Designing a nanobody against a DUF262 domain-containing protein

The starting design is a 124-residue nanobody (VHH) that sets all three CDR loops against a largely helical surface of its target, a DUF262 domain-containing protein from the Terrabacteria group. Every structure and outcome here comes from computed predictions of the interface, not from measurement.

Target sequence: MSEKRALTLNRFSNNITVSEFYENETLGKYNYDVKYQRRSDAWSIDKQAFLIDSIMKNYPIPPIFLHAKVDSETGKTVYDVIDGKQRLTSIIKFINDEIELPENFGDDEFGSEELNGLKFSEIDKSSVYKKNFWKYTISIEYVDTEDEEIVN

Starting design: DVQLVESGGGLVQPGGSLRLSCAYSGSITINTPMDWYRQAPGKERELVAGIVYNPYDGADSTNYADSVKGRFTISRDSAKNTVYLQMNSLKPEDTAVYYCNAAQVYLGRSDNYWGQGTQVTVSS

Backbone model:
Amino acid sequence: MSEKRALTLNRFSNNITVSEFYENETLGKYNYDVKYQRRSDAWSIDKQAFLIDSIMKNYPIPPIFLHAKVDSETGKTVYDVIDGKQRLTSIIKFINDEIELPENFGDDEFGSEELNGLKFSEIDKSSVYKKNFWKYTISIEYVDTEDEEIVN
Amino acid sequence: DVQLVESGGGLVQPGGSLRLSCAYSGSITINTPMDWYRQAPGKERELVAGIVYNPYDGADSTNYADSVKGRFTISRDSAKNTVYLQMNSLKPEDTAVYYCNAAQVYLGRSDNYWGQGTQVTVSS
């Protein structure tokens, strides 16, 4: 039983788009307050904006580690965020206009000065940056409950 | 830390108009669904209209109860942190306490907030 579950939960990358991630967030599928989170893991606004800058320019980000569980009251699959809370919450905050793009977003060849300092809703929906943001793929590793001890 | 404050209610004659406002504060974001409900004396609270910003389209989506379609319009001014309900062609059946509601899932938390309500009375 446990060996079968370990093999079934294999640690290979399973990708979802930012679009799929956000839909799951709005359905209440993620728990960001797990017991293994360090207090000192909070990111500054500048670090959050730097992550968004990277995503908008299609740079890779580290994989997210999730533990899949079944909610006993609803029967729905929900996920504990084992690692990657600040990356995921930064994405959500940007979509909700709580983060602005850096003022220097356009200072390299992959950026655009038109987007400097903008909030998400201020970016035109026809923008290639907005389209690429939604299609950006997030690498996810699914782990068993017993694997929580490994991430310490 | 979320506060919802309704205003704009009052007494109006049949066929008249009122504009309700819901000022919101705290952790409400542009993407938080906002609804108007109403409760008439002796009746259960019912949904009247809803608005949610769709970040995929960059536009608001609205919905209305059948009883108010074509007469009521919900809108949002995010710069003022306010949701409006424009009520036209009012009927005695629209008499109720109107409540602003915000229900959201945000950063893994599911919350549901209500205002105190504003009275609308449609009477000759």

Numbering is sequential along each chain and follows no antibody scheme. In CDR1, Thr29, Ile30 and Asn31 gather around target Asn96. In CDR2, Pro55 and Tyr56 rest against the target's aromatic Tyr22 and Trp134. In CDR3, Val105 meets target Thr26, while Tyr106 and Leu107 both lean on target Ile92. Each variant is compared with the parent sequence, meaning the best design so far.

1. The substitutions are Thr29 to Gly and Ile30 to Val in CDR1, with Asp57 to Glu in CDR2. Thr29 hydrogen-bonds to target Asn96, Ile30 lies against target Asn96 and Asp97, and Asp57 grazes target Lys125. The predicted binding call is a large loss. Glu57 gains a salt bridge to Lys125, but Gly29 makes no lasting contact, Val30 keeps only Asn96, and binder Asn31 loses its hydrogen bond to the target Ile95 backbone. The loosening of CDR1 probably outweighs the new charge pair.

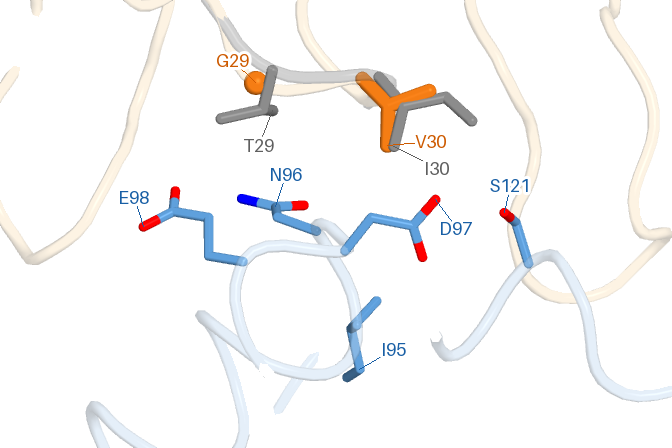
Ile30 to Val and Thr29 to Gly near target Ile95, Asn96 and Asp97, with old side chains gray, new ones orange and target residues blue. The close-ups each come from a single predicted structure, whose polar contacts are dashed; only those that persist from model to model count as bonds in the text.

2. Arg109 to Lys changes a CDR3 residue that has no settled contact with the target. The substitution is evaluated for its effect on binding, and the computed call is neutral. Lys109 just brushes target Asp33, so exchanging one positive side chain for another seems to matter little here. The parent sequence keeps Arg109.

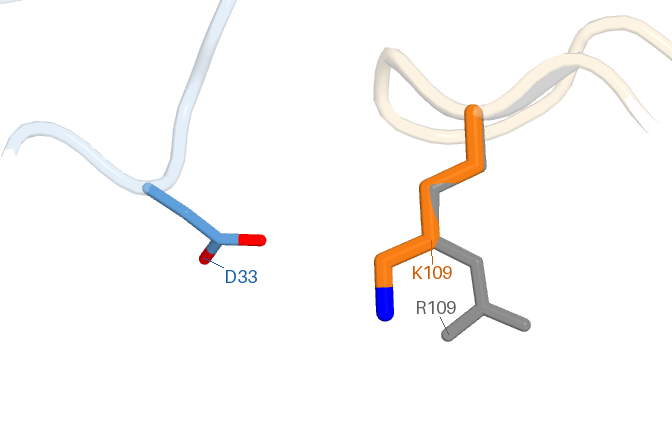
Arg109 to Lys beside target Asp33.

3. This variant combines Ile30 to Phe, Asn31 to Val and Tyr106 to Trp. Ile30 touches target Asn96 and Asp97, Asn31 hydrogen-bonds to target Tyr22, Asn96 and the Ile95 backbone, and Tyr106 hydrogen-bonds to target Glu98. Once these are made, the binder is expected to grip far more loosely than the parent sequence. It cannot be placed reliably on the target. Valine lacks the hydrogen-bonding amide and the larger rings may crowd the interface, but the effects cannot be separated.

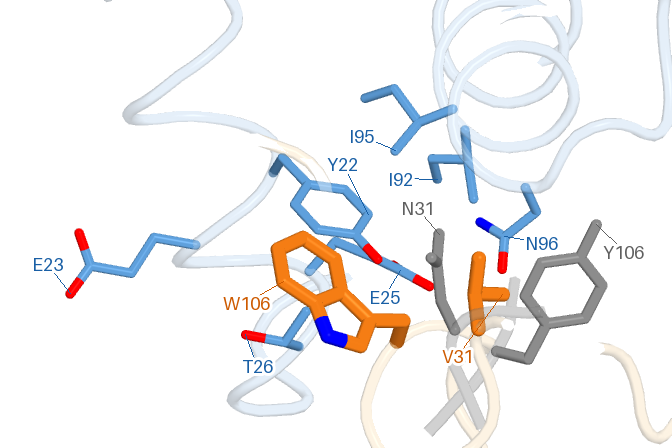
Tyr106 to Trp and Asn31 to Val, laid onto the parent pose near target Tyr22, Ile92, Ile95 and Asn96.

4. Leu107 to Phe enlarges a CDR3 residue that sits against target Thr89 and Ile92 and hydrogen-bonds through its backbone to target Glu25. Carrying it, the binder forms a predicted interaction weaker than that of the parent sequence. The binder shifts, Phe107 meets target Pro60 instead, and the hydrogen bonds from Thr29 to target Asn96 and from Asn31 to target Tyr22 disappear. In this background, the ring seems hard to accommodate at the original site.

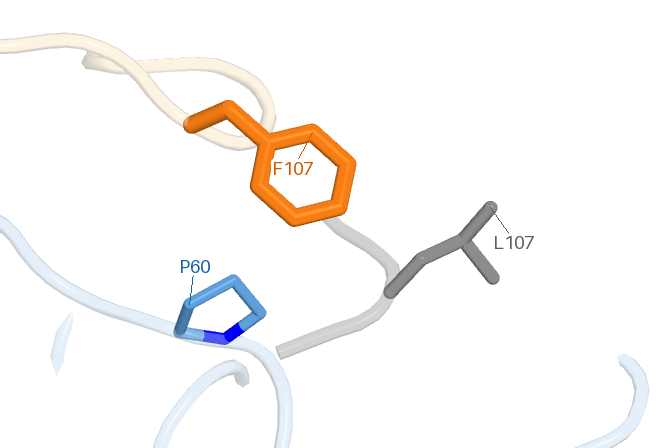
Leu107 to Phe near target Pro60, with the parent binder laid onto the variant's pose.

5. Tyr106 to Asn replaces a CDR3 ring that covers target Ile92, Asn96 and Glu98 and hydrogen-bonds to the last. The substitution appears strongly detrimental to predicted binding. No dependable binding arrangement emerges. Asparagine is probably too short to cover Ile92 or reach Glu98.

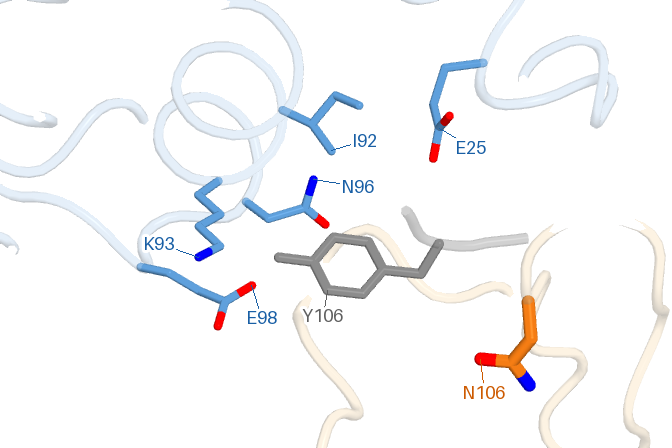
Tyr106 to Asn, laid onto the parent pose near target Ile92, Asn96 and Glu98.

6. Asp57 to Leu comes with Leu107 to Val and Ser110 to Gly. Asp57 lightly touches target Lys125, Leu107 contacts target Glu25, Thr89 and Ile92, and Ser110 in CDR3 has no regular partner. The computed binding call is a large loss. The binder's position becomes uncertain. Valine may fall short of the surface that leucine covers, and glycine may slacken the loop, though none of the substitutions is tested alone.

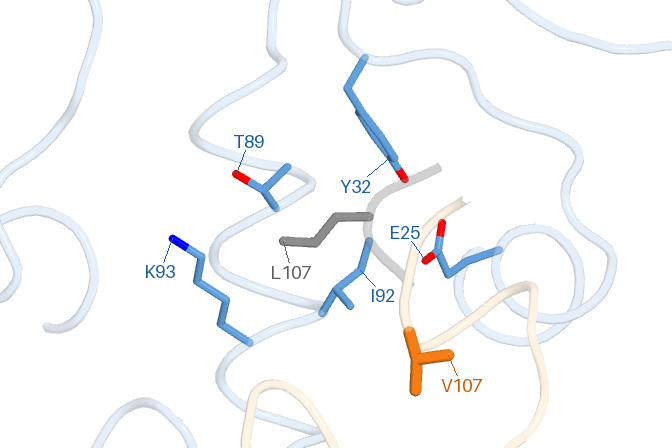
Leu107 to Val, laid onto the parent pose near target Glu25, Thr89 and Ile92.

7. Leu107 to Ile puts an isomer in place of the side chain lying against target Thr89 and Ile92. Evaluated for binding, it receives a strongly unfavorable prediction. The model finds no convincing placement. Since size and hydrophobicity hardly change, shape is the likely cause: isoleucine branches next to the backbone, which here hydrogen-bonds to target Glu25.

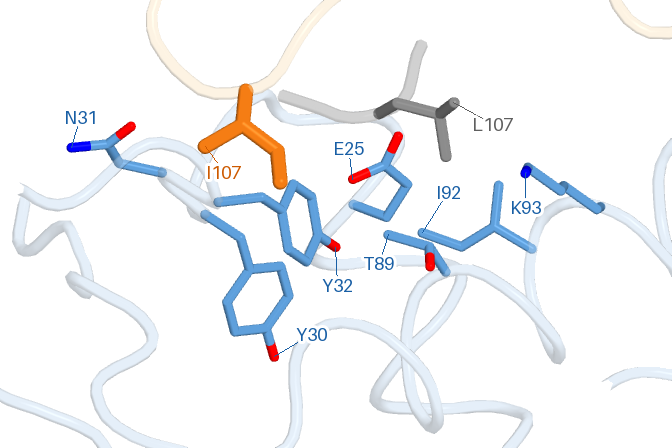
Leu107 to Ile, laid onto the parent pose near target Glu25, Thr89 and Ile92.

8. Asp111 to Asn removes a negative charge from a CDR3 position with no lasting target contact. Once it is made, the binder is predicted to grip more tightly than the parent sequence. Asn111 does not engage the target either, but binder Arg109 now forms a salt bridge with target Asp33. Removing a nearby carboxylate may free the arginine to pair across the interface. This variant becomes the parent sequence.

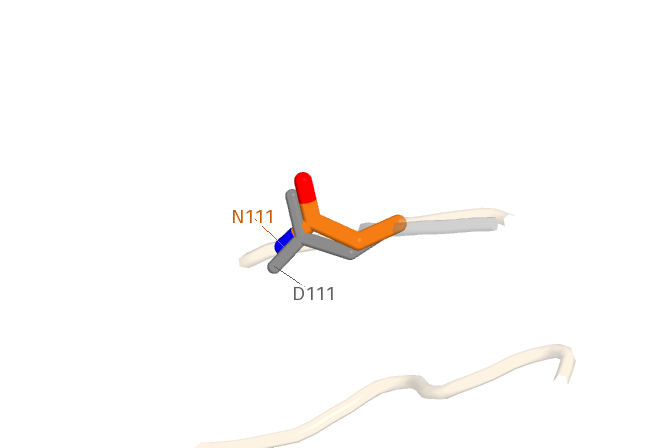
Asp111 to Asn, with no target residue close enough to draw.

9. Thr29 to Ile, Tyr56 to Phe and Leu107 to Phe alter all three loops. Thr29 hydrogen-bonds to target Asn96, Tyr56 to the backbone of target Ser19 and Glu23, and Leu107 rests on target Thr89 and Ile92. With these substitutions, the modelled interaction is far weaker than that of the parent sequence. Phe107 adds contact with target Tyr32 and Lys93, but Ile29 and Phe56 keep their packing without their hydrogen bonds. Binder Ile30 also leaves target Asp97, and Asn31 loses its bond to target Ile95. These losses plausibly cost more than the ring adds.

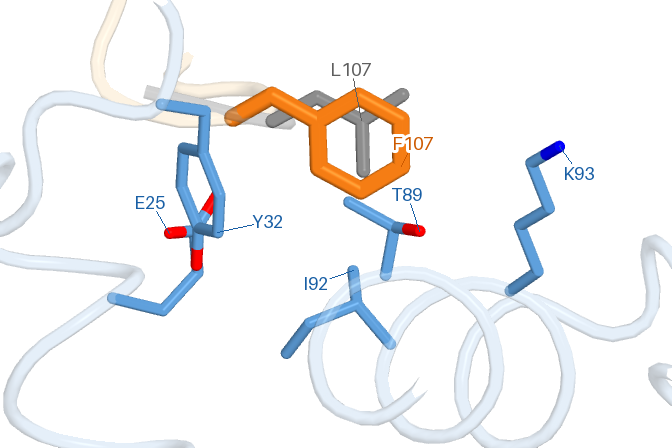
Leu107 to Phe among target Glu25, Tyr32, Thr89, Ile92 and Lys93.

10. Tyr53 to Arg in CDR2 joins Tyr106 to Arg and Leu107 to Phe. Tyr53 lies against target Ser121, Tyr106 against target Ile92, Asn96 and Glu98, and Leu107 against target Thr89 and Ile92. The combination appears beneficial to predicted binding. Arg106 forms a salt bridge with Glu98, Phe107 spreads over target Tyr32, Thr89, Ile92 and Lys93, and Arg53 only skims Ser121. CDR1 gives up some contact with Asn96 and its hydrogen bond to target Tyr22. The charge pair and broader packing may work together, since Phe107 alone fared worse earlier, but no single substitution can take the credit. All three pass into the parent sequence.

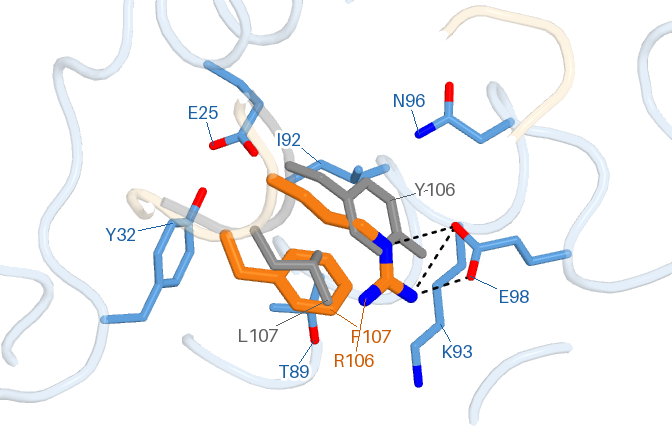
Leu107 to Phe and Tyr106 to Arg with target Tyr32, Thr89, Ile92, Lys93 and Glu98.

11. Phe107 to Met exchanges the ring against target Tyr32, Thr89, Ile92 and Lys93 for a flexible chain. The predicted binding call is a large loss. The complex has no well-defined arrangement. Methionine is hydrophobic too, so the site again seems to select for shape.

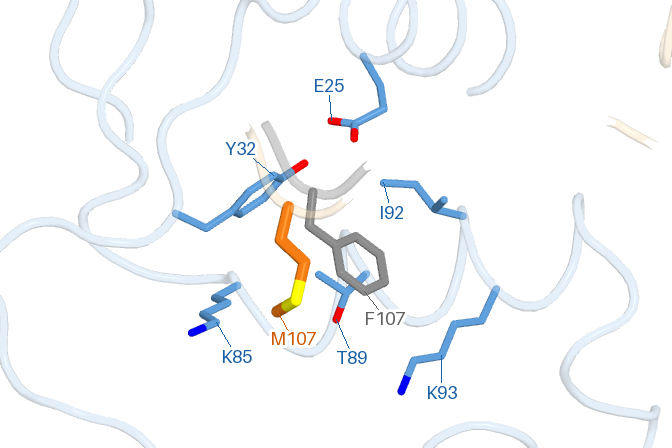
Phe107 to Met near target Tyr32, Thr89, Ile92 and Lys93.

12. Tyr56 to Glu changes the CDR2 residue that hydrogen-bonds to target Ser19 and leans on target Trp134. Its effect on binding is computed to be strongly unfavorable. New contacts cannot be assigned with confidence. Glutamate probably sacrifices aromatic packing while bringing a charge, costly to strip of water, up to the tryptophan.

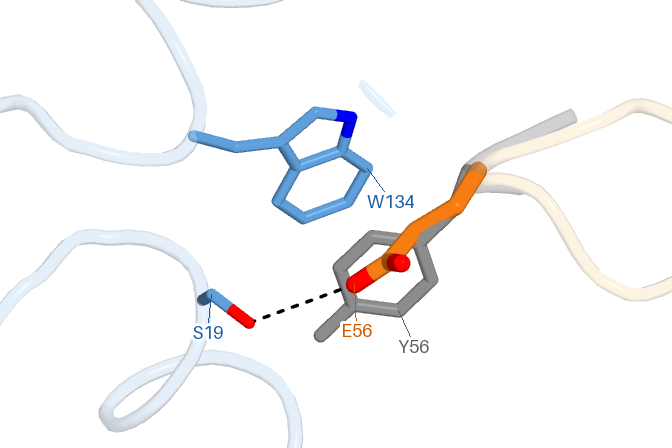
Tyr56 to Glu beside target Ser19 and Trp134.

13. Asn31 to Leu accompanies Phe107 to Ser and Gly108 to Gln. Asn31 hydrogen-bonds to target Ile95 and Asn96, Phe107 covers the patch around target Ile92, and Gly108 skirts target Glu25, Tyr30 and Tyr32. So changed, the binder is expected to hold far more loosely than the parent sequence. Its placement is unresolved. Lost hydrogen bonds, lost ring packing and crowding at position 108 could each contribute.

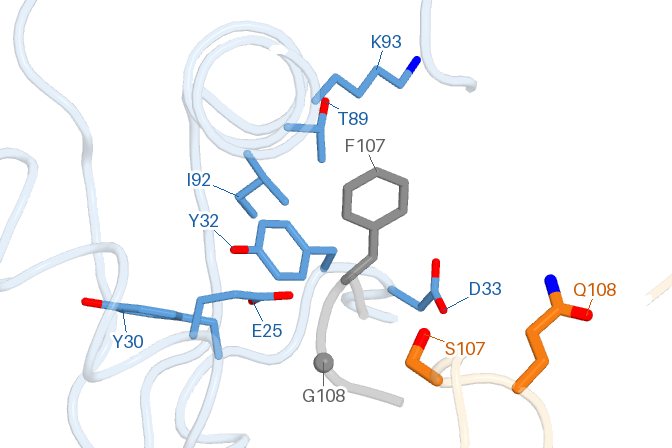
Phe107 to Ser and Gly108 to Gln, laid onto the parent pose near target Glu25, Tyr30, Tyr32 and Ile92.

14. Arg53 to His alters a CDR2 side chain in marginal contact with target Ser121. Carrying it, the binder forms a predicted interaction that roughly matches that of the parent sequence. His53 has no stable partner, while binder Ile30 and Asn31 settle against target Asn96 and Asn31 regains its bond to target Tyr22. The contacts do not explain why this recovery brings no gain. Arg53 stays.

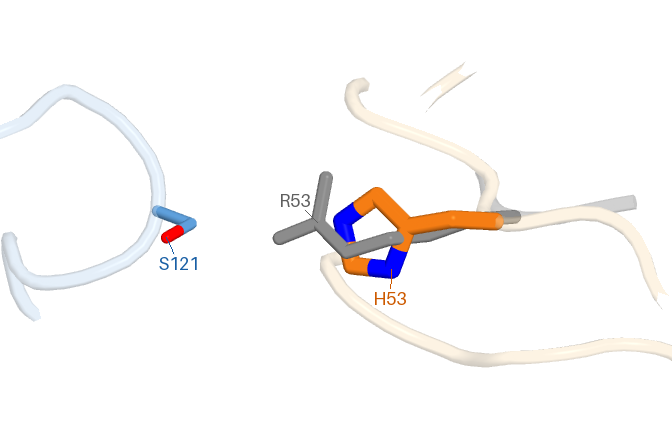
Arg53 to His near target Ser121.

15. Gly108 to Arg adds a long, charged side chain where CDR3 passes close to target Glu25, Tyr30 and Tyr32. It appears severely detrimental to modelled binding. No trustworthy docking results. There may be no room for arginine, or the loop may need a backbone conformation that glycine adopts most easily.

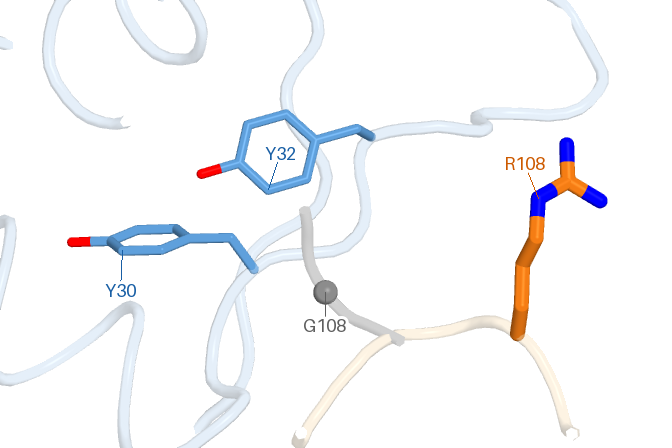
Gly108 to Arg, laid onto the parent pose near target Tyr30 and Tyr32.

16. The substitutions are Thr29 to Ser, Pro55 to Val and Phe107 to His. Thr29 touches target Asn96 and Glu98, Pro55 nestles against target Tyr22, Ile95 and Trp134, and Phe107 covers the target's Ile92 patch. The computed binding call is a large loss. The binding geometry is left in doubt. Histidine may be too polar for that patch and valine may reshape CDR2, but the variant isolates neither effect.

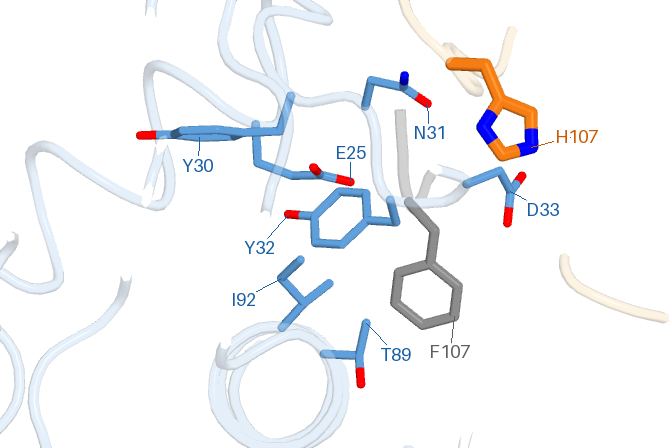
Phe107 to His, laid onto the parent pose near target Glu25, Tyr32, Thr89 and Ile92.

17. Arg106 to Asp reverses the charge of the CDR3 residue paired with target Glu98. Evaluated for binding, it draws a strongly unfavorable prediction. The binder finds no reliable seat. A short acidic side chain cannot make that salt bridge and probably repels Glu98.

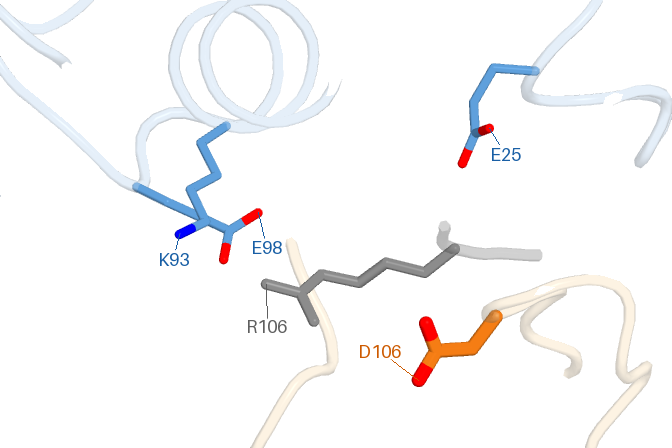
Arg106 to Asp, laid onto the parent pose near target Glu25, Lys93 and Glu98.

The best design overall is variant 10, which carries Tyr53 to Arg, Tyr106 to Arg, Leu107 to Phe and the inherited Asp111 to Asn. It is predicted to bind far better than the starting design, and its interface is modelled with confidence.

Final design: DVQLVESGGGLVQPGGSLRLSCAYSGSITINTPMDWYRQAPGKERELVAGIVRNPYDGADSTNYADSVKGRFTISRDSAKNTVYLQMNSLKPEDTAVYYCNAAQVRFGRSNNYWGQGTQVTVSS

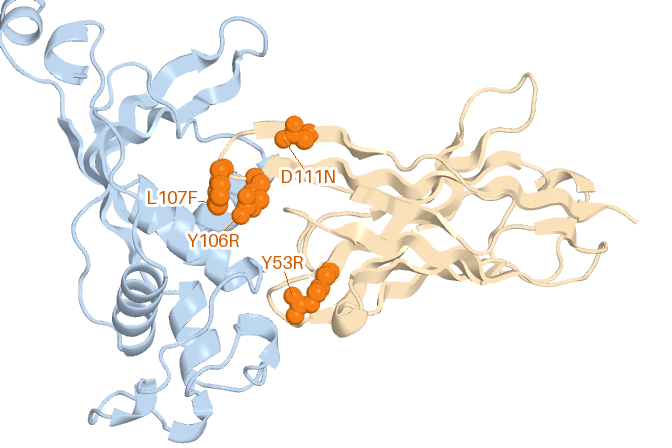
The whole final complex, with the target pale blue, the binder pale orange and side chains that differ from the start as orange spheres.

The predictions favor a binder whose CDR3 combines close hydrophobic packing with positive charges facing the target's acids. Arg106 pairs with target Glu98, and Arg109 with target Asp33 once binder position 111 is a neutral Asn. Between the arginines, Phe107 covers target Tyr32, Thr89, Ile92 and Lys93 while its backbone bonds to target Glu25. That ring is favored only in the company of the substitutions at 53 and 106; in the starting background, Leu does better.

In the other loops, the predictions favor keeping Pro55 and Tyr56 against target Trp134, with the tyrosine bonding to target Ser19, and the Asn31 amide beside target Ile95 and Asn96, flanked by Thr29 and Ile30. The evidence for CDR1 and Pro55 comes only from combined substitutions. Binder position 53 accepts either Arg or His. The choices to avoid are Asn or Asp at 106, Ile or Met at 107, a bulky residue such as Arg in place of Gly108, and Glu at 56.